User: The target is an acylphosphatase from Motilimonas: MAHIGVEVLVSGVVQGVGFRFFTTREAEKLEITGHVSNLADGDVRVEAYGDPANIKTLLAWLEHGPNSAKVAHLVAKEIPFKQVHAFTVE

The starting design is an antibody Fv: VH: EVQLVESGAEVKKPGASVKVSCKASGYTSTSQYTHWVRQAPGQRLEWMGWISADSGDTKYSQKFQDRVTITRDTSASTAYMELSSLRSEDTAIYYCARGPNIELKIIFLNLNDYLKYWGQGTLVTVSS VL: QSALTQPASVSGSPGQSITISCTGTSSDLGGSNSVSWFQQHPGKAPKLMLYDVSNRPSGVSSRFSGSKSGNTASLTISGLQAEDEADYYCSSLTDDKRIVFGGGTKLTVL

Predicted structure:
């Protein structure tokens, strides 16, 4: 299966709650590359590249995130695949 | 928190109709499907159909397609299942179920079969 | 007849592993990657234990695992515990976008 790219915007109480750390751990388990970052407006942005089935699993996890987060809204859009070698925090 | 709350139990006579509601709270996505599943006492789960919250499109089980109508009111975040020409064998618990609260704009991914959230069930009793 | 076939009952002792099978046609199950498993205790709504054959939702114990080969999907419960005693249902999303359920399996512990 060809790898895909997705952009996920996560809104709610999602900064300062370990969101980026736990997203990195989940992505690594799923062999997903890309990065997670805090945005100035309080949202978290995830850029993820991987097998579509593993991306689906990551999206299902992101609906709740870590226990300390309160996810209010999650939007996933397709973006062009990009070859990167790790999943990082930015 | 996502929750699905169904309308209360109903007692109906044969030949009547019943309309069960399923109100979703905590959902911010409009891309979800609501499924209806029933279970007669001591029997298996039976899928009745789904409705898309976004388009209003429906798909019905072949068994129920002549008697079931599934509708929704997007402004109230509520889906409805109406079953007509009731018989005693329609005595069952009627569940609604929905997938995760994710706005998905990726055409080859589908979370509609991931029935994560369930209503508490509505008992419909059909007796003379 | 689009029902998936499950054994009516299975049993095991605490700490054992058990496997519940779910068999269908190629159109109902063999060609589907959208196989789910549900646990149902008496008087409760079904709880999703696995989706897409083998994926666990958050909060579901790693003791629950799933697989599919050909026209048969399997749920395996390792380290069996008393609270695992329940009815278990498989389901599949068919090619024409309908859901079919198995007949259910009563799991008895001890």
């Amino acid at each position: 299966m060809a790898h895909i790219g997705v952009e996920v915007l996560v809104s709610g109480v999602v900064q300062g709650v370990g969101f980026r750390f736990f997203t990195t751990r989940e992505a690594e388990k799923l062999e997903i590359t890309g990065h997670v970052s805090n945005l100035a407006d309080g949202d978290v942005r995830v850029e993820a590249y991987g097998d579509p089935a593993n991306i689906k699993t990551l999206l299902a996890w992101l609906e709740h995130g870590p226990n300390s987060a309160k996810v209010a809204h999650l939007v996933a859009k397709e973006i062009p695949f990009k070859q990167v070698h790790a999943f990082t925090v930015e | 928190e996502v929750q699905l709350v169904e309308s209360g139990a109903e007692v109906k006579k044969p030949g009547a109709s019943v309309k069960v509601s399923c109100k979703a709270s905590g959902y911010t996505s409009t891309s979800q499907y609501t499924h209806w599943v029933r279970q007669a006492p001591g029997q298996r789960l039976e899928w009745m159909g789904w409705i898309s919250a976004d388009s209003g499109d429906t798909k019905y089980s072949q068994k129920f397609q002549d008697r079931v109508t599934i509708t929704r009111d997007t402004s109230a975040s509520t889906a409805y299942m109406e079953l007509s020409s009731l018989r005693s064998e329609d005595t069952a618990i009627y569940y609604c179920a929905r997938g995760p609260n994710i706005e998905l704009k990726i055409i080859f991914l589908n979370l509609n079969d991931y029935l994560k959230y369930w209503g508490q069930g509505t008992l419909v009793t059909v007796s003379s | 007849q689009s029902a998936l076939t499950q054994p009516a009952s299975v049993s095991g002792s605490p700490g054992q592993s058990i496997t519940i099978s779910c068999t269908g046609t190629s159109s109902d199950l063999g060609g589907s990657n959208s196989v789910s498993w549900f646990q149902q205790h008496p008087g409760k709504a079904p709880k999703l234990m696995l989706y897409d054959v083998s994926n666990r939702p958050s909060g579901v114990s790693s003791r629950f695992s799933g697989s599919k080969s050909g026209n048969t999907a399997s749920l395996t419960i390792s380290g069996l515990q008393a609270e695992d005693e329940a009815d278990y249902y498989c389901s599949s999303l068919t090619d024409d976008k309908r859901i079919v359920f198995g007949g259910g399996t009563k799991l008895t512990v001890l």

How does it sit on the target?

Reply: All structures and binding effects here are computed, not measured. Numbering is sequential along each chain; HC and LC mark the antibody's heavy and light chains, and unmarked residues belong to the target.

The long CDR-H3 loop makes most of the interface. HC Glu103 and HC Lys105 pair backbone to backbone with the target strand carrying Leu74 and Ala76, while HC Ile102 and HC Ile106 add nonpolar contacts. Other loop residues lie along the target helix bearing Lys56, Ala60 and Glu63, which LC Asp52 and LC Asn55 also reach.

User: What happens with HC Pro100 to Phe and HC Leu111 to Phe?

Reply: This variant outperforms the start in silico and becomes the running best. HC Phe100 keeps the proline's contact with target Glu63 and adds Ala60; HC Phe111 keeps Lys56 and adds Leu59. The rings probably cover the helix's nonpolar surface more fully, though neither can be credited alone. Nearby, HC Tyr114 gains a hydrogen bond to Lys56 as HC Asp113 loses its salt bridge there.

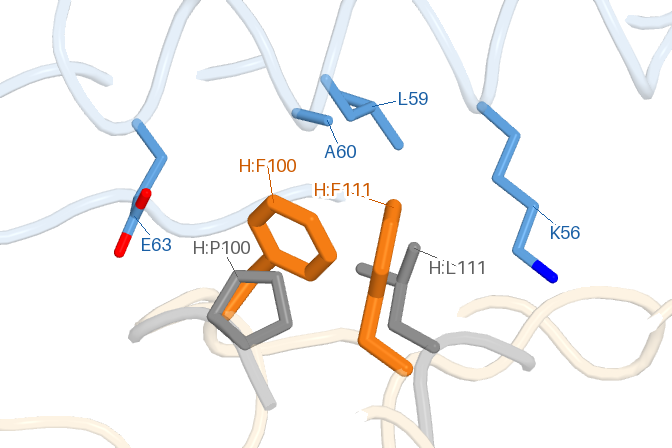
HC Pro100 to Phe and HC Leu111 to Phe, with old side chains gray, new ones orange, and target Lys56, Leu59, Ala60 and Glu63 blue. Throughout, dashed lines are the polar contacts of just the one model drawn; the text counts only contacts that most of the models share.

User: And HC Asn110 to Arg?

Reply: It comes out far behind the running best in the prediction. The backbone hydrogen bond from HC Asn110 to target Lys56 disappears, and arginine finds no lasting partner. LC Asn55 also loses its bond to Thr57. A long, positive side chain may fit poorly in a loop so near a lysine.

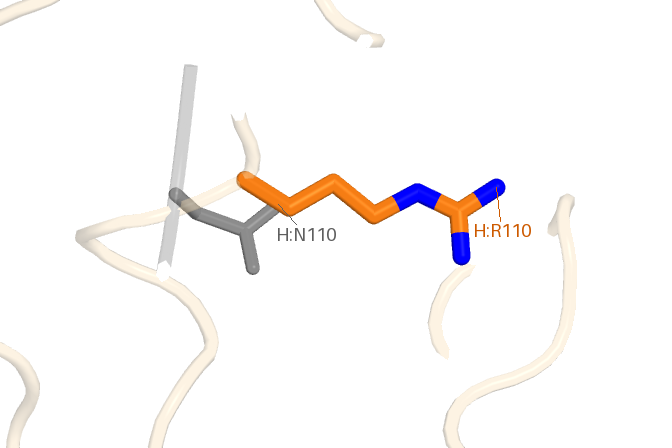
HC Asn110 to Arg, with no target residue near enough to draw.

User: How about HC Phe100 back to Pro, with HC Lys105 to Tyr?

Reply: By the model, this variant is much less likely to bind. HC Phe100 lies against target Ala60 and Glu63 in the running best, and HC Lys105 pairs with Ala76. The variant cannot be placed reliably, so its contacts offer no explanation.

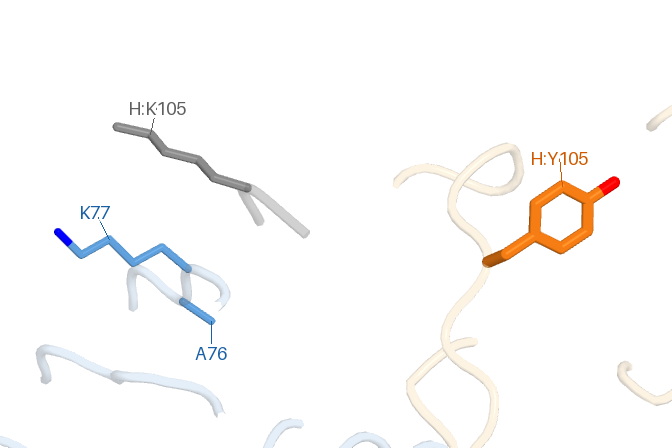
HC Lys105 to Tyr near target Ala76 and Lys77, with the variant overlaid on the earlier pose.

User: What about HC Leu104 to Ile and HC Phe111 to Asp?

Reply: The pair underperforms heavily in silico, and its pose is uncertain. HC Leu104 only grazes target Leu59 and Ala76, whereas HC Phe111 rests on Lys56 and Leu59. Putting a charge against that leucine could be costly, but the edits are not separated.

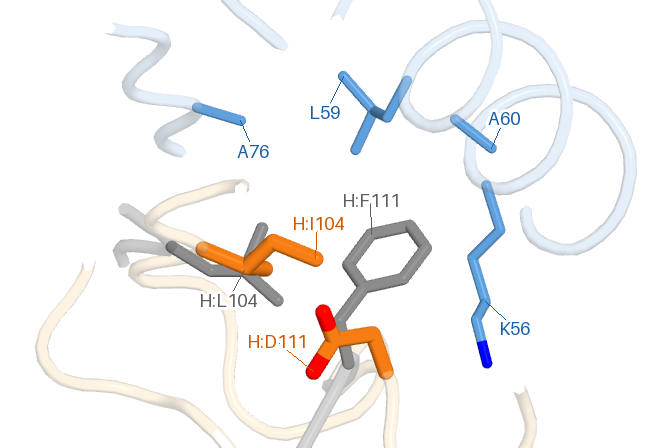
HC Leu104 to Ile and HC Phe111 to Asp, with target Lys56, Leu59, Ala60 and Ala76.

User: What do HC Ile102 to Leu and LC Tyr51 to Leu do?

Reply: They fall far behind in the prediction. HC Leu102 meets target Leu59, Glu63 and Leu74, just as isoleucine does, and the LC framework edit removes only faint contacts with Thr57 and Ala60. The contacts do not explain so large a drop.

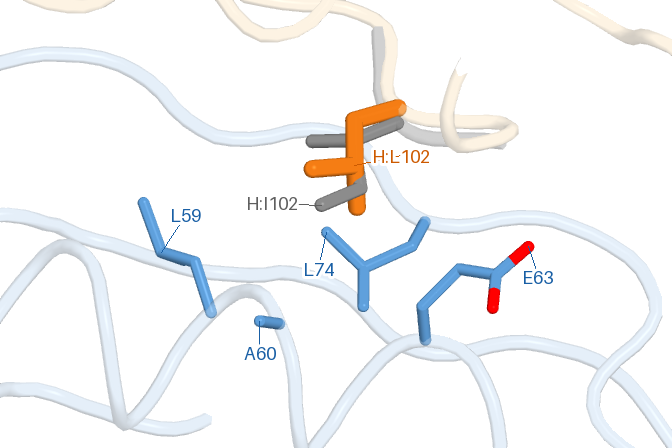
HC Ile102 to Leu among target Leu59, Ala60, Glu63 and Leu74.

User: And HC Tyr114 to Thr?

Reply: It comes out far ahead in the prediction and is carried forward. Tyrosine leans on target Lys56 and hydrogen-bonds to it, while threonine hardly reaches it. Meanwhile, HC Phe111 gains contact with Ala60 and HC Phe108 regains Glu78. The smaller side chain may let the loop settle more closely.

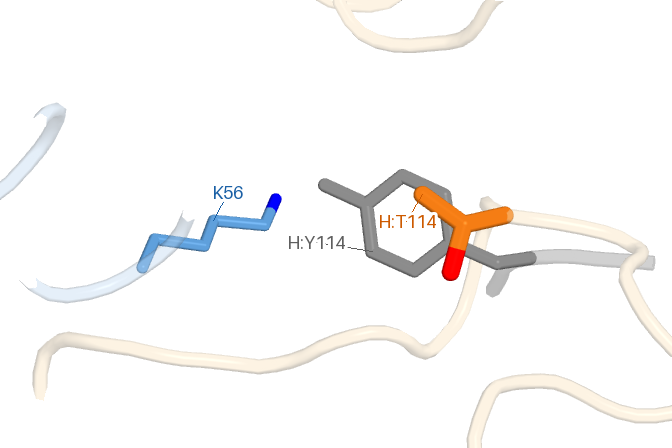
HC Tyr114 to Thr beside target Lys56.

User: How do HC Ala53 to Gly and HC Ile107 to Pro fare?

Reply: The variant is more likely to bind, by the model, so both edits join the running best. HC position 53, in CDR-H2, has no stable target contact either way. HC Pro107 just brushes target Glu78, where isoleucine makes no lasting contact. Proline might stiffen the loop in a useful shape, but the contacts explain little.

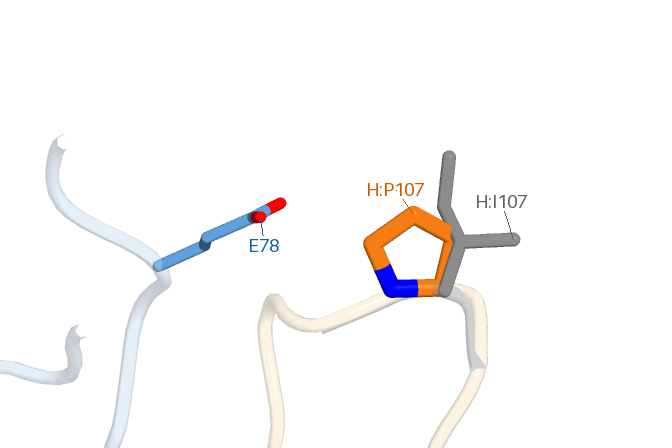
HC Ile107 to Pro beside target Glu78.

User: What about HC Glu103 to Gln and HC Phe111 to Ser?

Reply: In silico, this variant underperforms by a wide margin, with no dependable pose. HC Glu103 bonds to the target strand through backbone atoms that glutamine also has. Serine, however, is too small to replace a ring spanning Lys56, Leu59 and Ala60, making it the likelier cause.

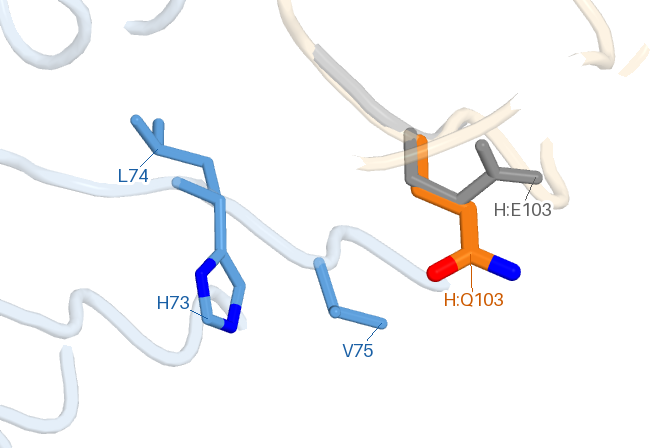
HC Glu103 to Gln near target His73, Leu74 and Val75.

User: And HC Asn101 to Pro with HC Asn110 to Arg?

Reply: The model finds binding much less likely and leaves the pose unresolved. In the running best, these asparagines make backbone hydrogen bonds to target Glu63 and Lys56, respectively. Proline lacks a backbone NH and restricts the chain, but the arginine edit alone already causes a large drop, so proline's share is unknown.

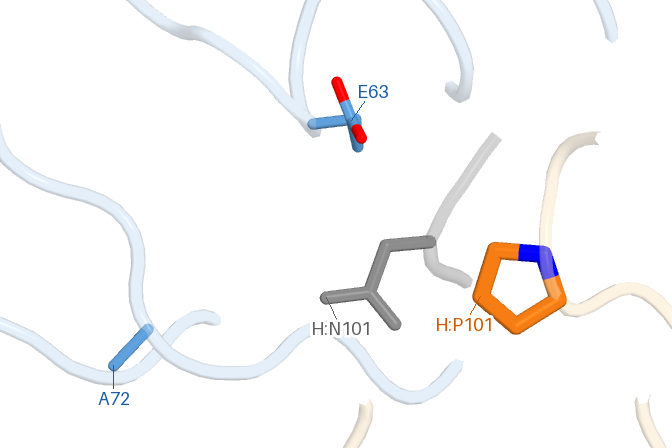
HC Asn101 to Pro near target Glu63 and Ala72, with the variant overlaid on the earlier pose.

User: What comes of HC Lys105 to Phe and HC Phe111 to Tyr?

Reply: They come out about level in the prediction and are not kept. HC Phe105 retains target Val75, Ala76 and Lys77 and extends the backbone pairing to Glu78. HC Tyr111 stays on Lys56 and hydrogen-bonds to its backbone, but loses Leu59 and Ala60. Both edits may be tolerated, or their effects may cancel.

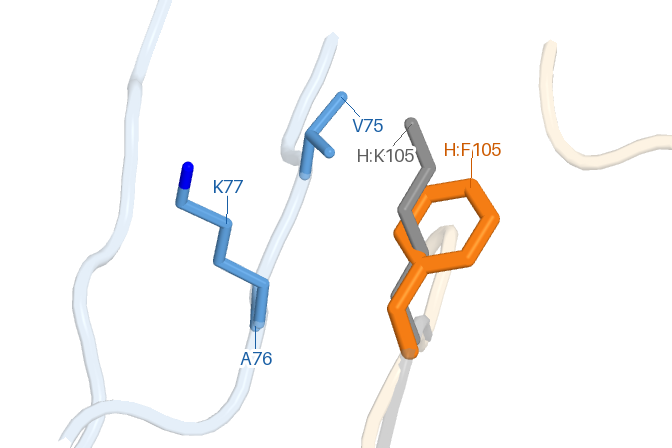
HC Lys105 to Phe along target Val75, Ala76 and Lys77.

User: And HC Phe108 to Ala?

Reply: It is about as likely to bind, by the model, and the running best stands. Alanine gives up the ring's contacts with target Ile4 and Glu78, which suggests that they contribute little.

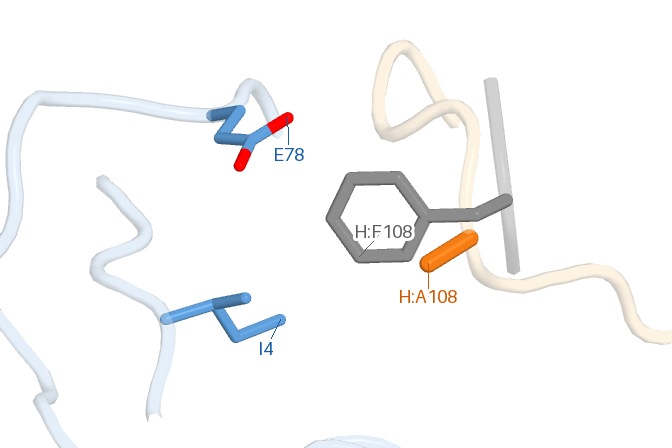
HC Phe108 to Ala near target Ile4 and Glu78.

User: What does HC Tyr117 to Gly do?

Reply: It underperforms in silico. Tyrosine lies against target Glu63 and hydrogen-bonds to it; glycine does neither and may loosen the base of the loop. HC Thr28 also loses His73, although other residues pick it up, and LC Asn55 loses its bond to Thr57.

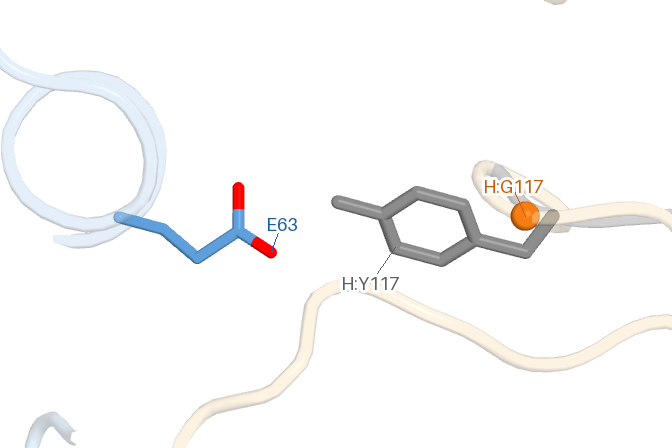
HC Tyr117 to Gly beside target Glu63.

User: How about HC Glu103 to Ile and HC Phe108 to Leu?

Reply: The prediction is essentially a tie, so neither is carried forward. HC Ile103 preserves the backbone bonds to target Leu74 and Ala76 and the contact with Val75, suggesting that the charge is dispensable. HC Leu108 loses Glu78 and only skims Ile4 and Pro52.

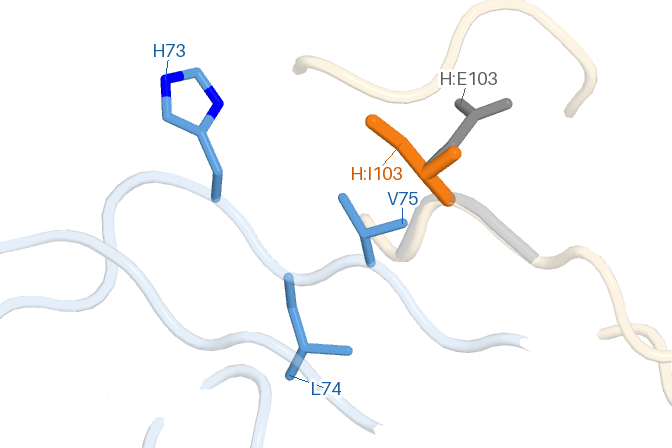
HC Glu103 to Ile near target His73, Leu74 and Val75.

User: And HC Phe100 to Gly with HC Leu109 to Ile?

Reply: This variant lands far behind in the prediction. HC Gly100 loses target Ala60 and scarcely meets Glu63, against which HC Asn101 and HC Tyr117 also stop resting. HC Ile109 trades Pro52 for Ile55, Lys56 and Leu59, and HC Lys116 gains a salt bridge to Glu63. Either the missing ring or the shifted loop could outweigh those gains.

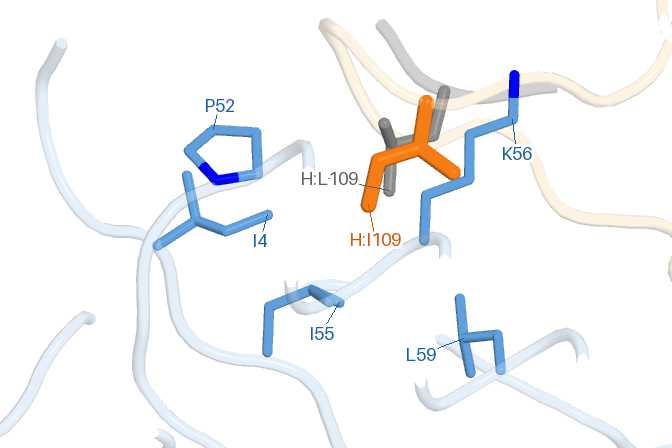
HC Leu109 to Ile among target Ile4, Pro52, Ile55, Lys56 and Leu59.

User: What about HC Gly53 to Leu and HC Phe111 to Leu?

Reply: Binding is less likely, by the model. HC position 53 still has no stable target partner, while HC Leu111 keeps Lys56 but loses Leu59 and Ala60. Reduced coverage of the helix is a plausible cause, though an indirect effect from CDR-H2 remains possible.

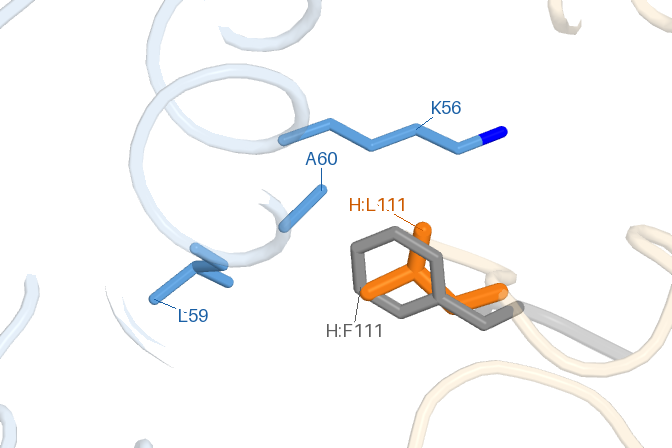
HC Phe111 to Leu with target Lys56, Leu59 and Ala60.

User: How do HC Leu109 to Tyr and HC Asn110 to Thr fare?

Reply: They underperform sharply in silico. HC Tyr109 leaves target Pro52 for Ile4, Ile55, Lys56 and Leu59, and HC Thr110 keeps the backbone bond to Lys56. These contacts do not account for the loss; the bulky ring or branched threonine might strain the loop.

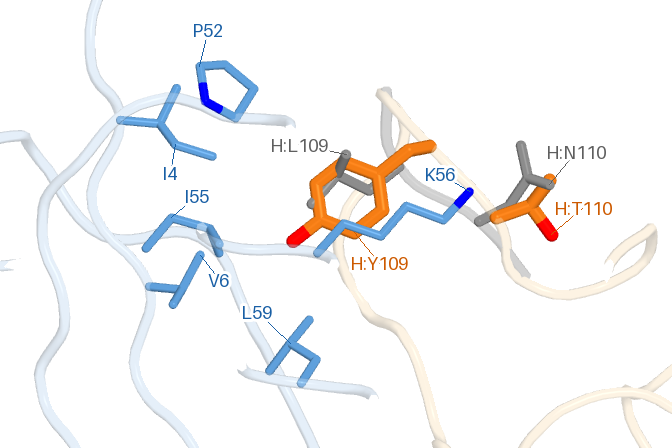
HC Leu109 to Tyr and HC Asn110 to Thr, with target Ile4, Pro52, Ile55, Lys56 and Leu59.

User: And HC Lys105 to Tyr with LC Asn33 to Asp?

Reply: The variant roughly matches the running best in silico and is not kept. HC Tyr105 holds the lysine's contacts and adds backbone pairing with target Glu78. LC position 33 has no persistent target contact before or after. This hints that the earlier drop involving HC Tyr105 owes more to the accompanying proline, although the backgrounds differ.

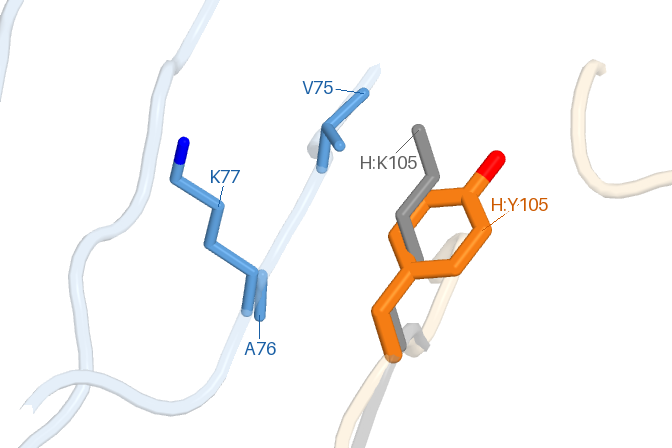
HC Lys105 to Tyr along target Val75, Ala76 and Lys77.

User: What happens with HC Ile106 to Lys and HC Asn110 to Ala?

Reply: The pair comes out behind in the prediction. HC Ile106 nestles among target Val6, Ala76, Lys77 and Glu78; lysine abandons that patch, probably because its charge favors water, and HC Phe108 moves onto Val6 and Ala76. HC Ala110 keeps the backbone bond to Lys56 but may still contribute to the loss.

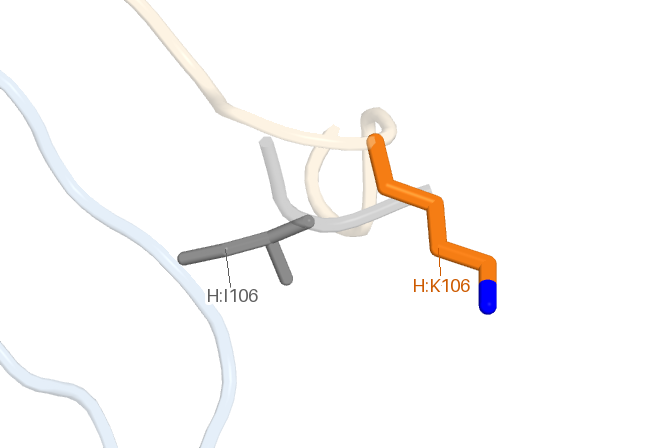
HC Ile106 to Lys, with the old binder overlaid on the new pose and no target residue near enough to draw.

User: Which design is best overall?

Reply: The one carrying HC Ala53 to Gly, HC Pro100 to Phe, HC Ile107 to Pro, HC Leu111 to Phe and HC Tyr114 to Thr. It far outperforms the start in silico, with a confidently predicted interface.

Its sequence is: VH: EVQLVESGAEVKKPGASVKVSCKASGYTSTSQYTHWVRQAPGQRLEWMGWISGDSGDTKYSQKFQDRVTITRDTSASTAYMELSSLRSEDTAIYYCARGFNIELKIPFLNFNDTLKYWGQGTLVTVSS VL: QSALTQPASVSGSPGQSITISCTGTSSDLGGSNSVSWFQQHPGKAPKLMLYDVSNRPSGVSSRFSGSKSGNTASLTISGLQAEDEADYYCSSLTDDKRIVFGGGTKLTVL

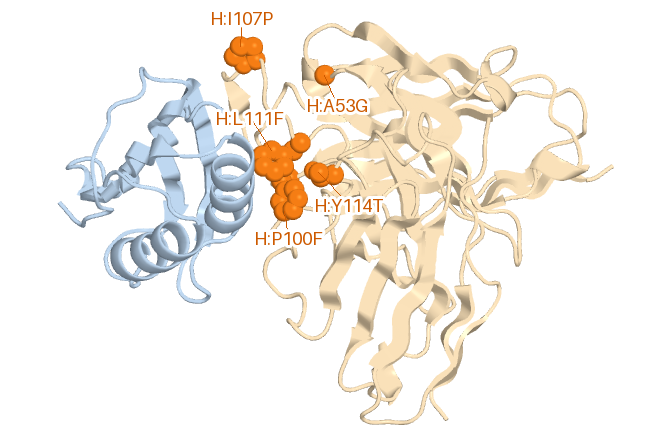
The whole final complex, with the target pale blue, the binder pale orange and side chains that differ from the start as orange spheres.

User: What does this target want from a binder?

Reply: The predictions favor a loop that pairs with the target strand around Leu74 and Ala76 while covering the neighboring helix. The pairing uses backbone atoms, and HC positions 103 and 105 appear to accept quite different side chains. Isoleucine is favored at HC 102, against Leu59 and Leu74, and at HC 106, against Val6. On the helix, aromatic rings are favored at HC 100 and HC 111, around Ala60. All these preferences rest on paired edits.

Single edits favor a small threonine over tyrosine at HC 114, asparagine over arginine at HC 110 near Lys56, and keeping HC Tyr117 on Glu63. The ring at HC 108 is dispensable.

The predictions argue against shrinking the side chains at HC 100, HC 111 or HC 117, and against adding charge at HC 106, HC 110 or HC 111.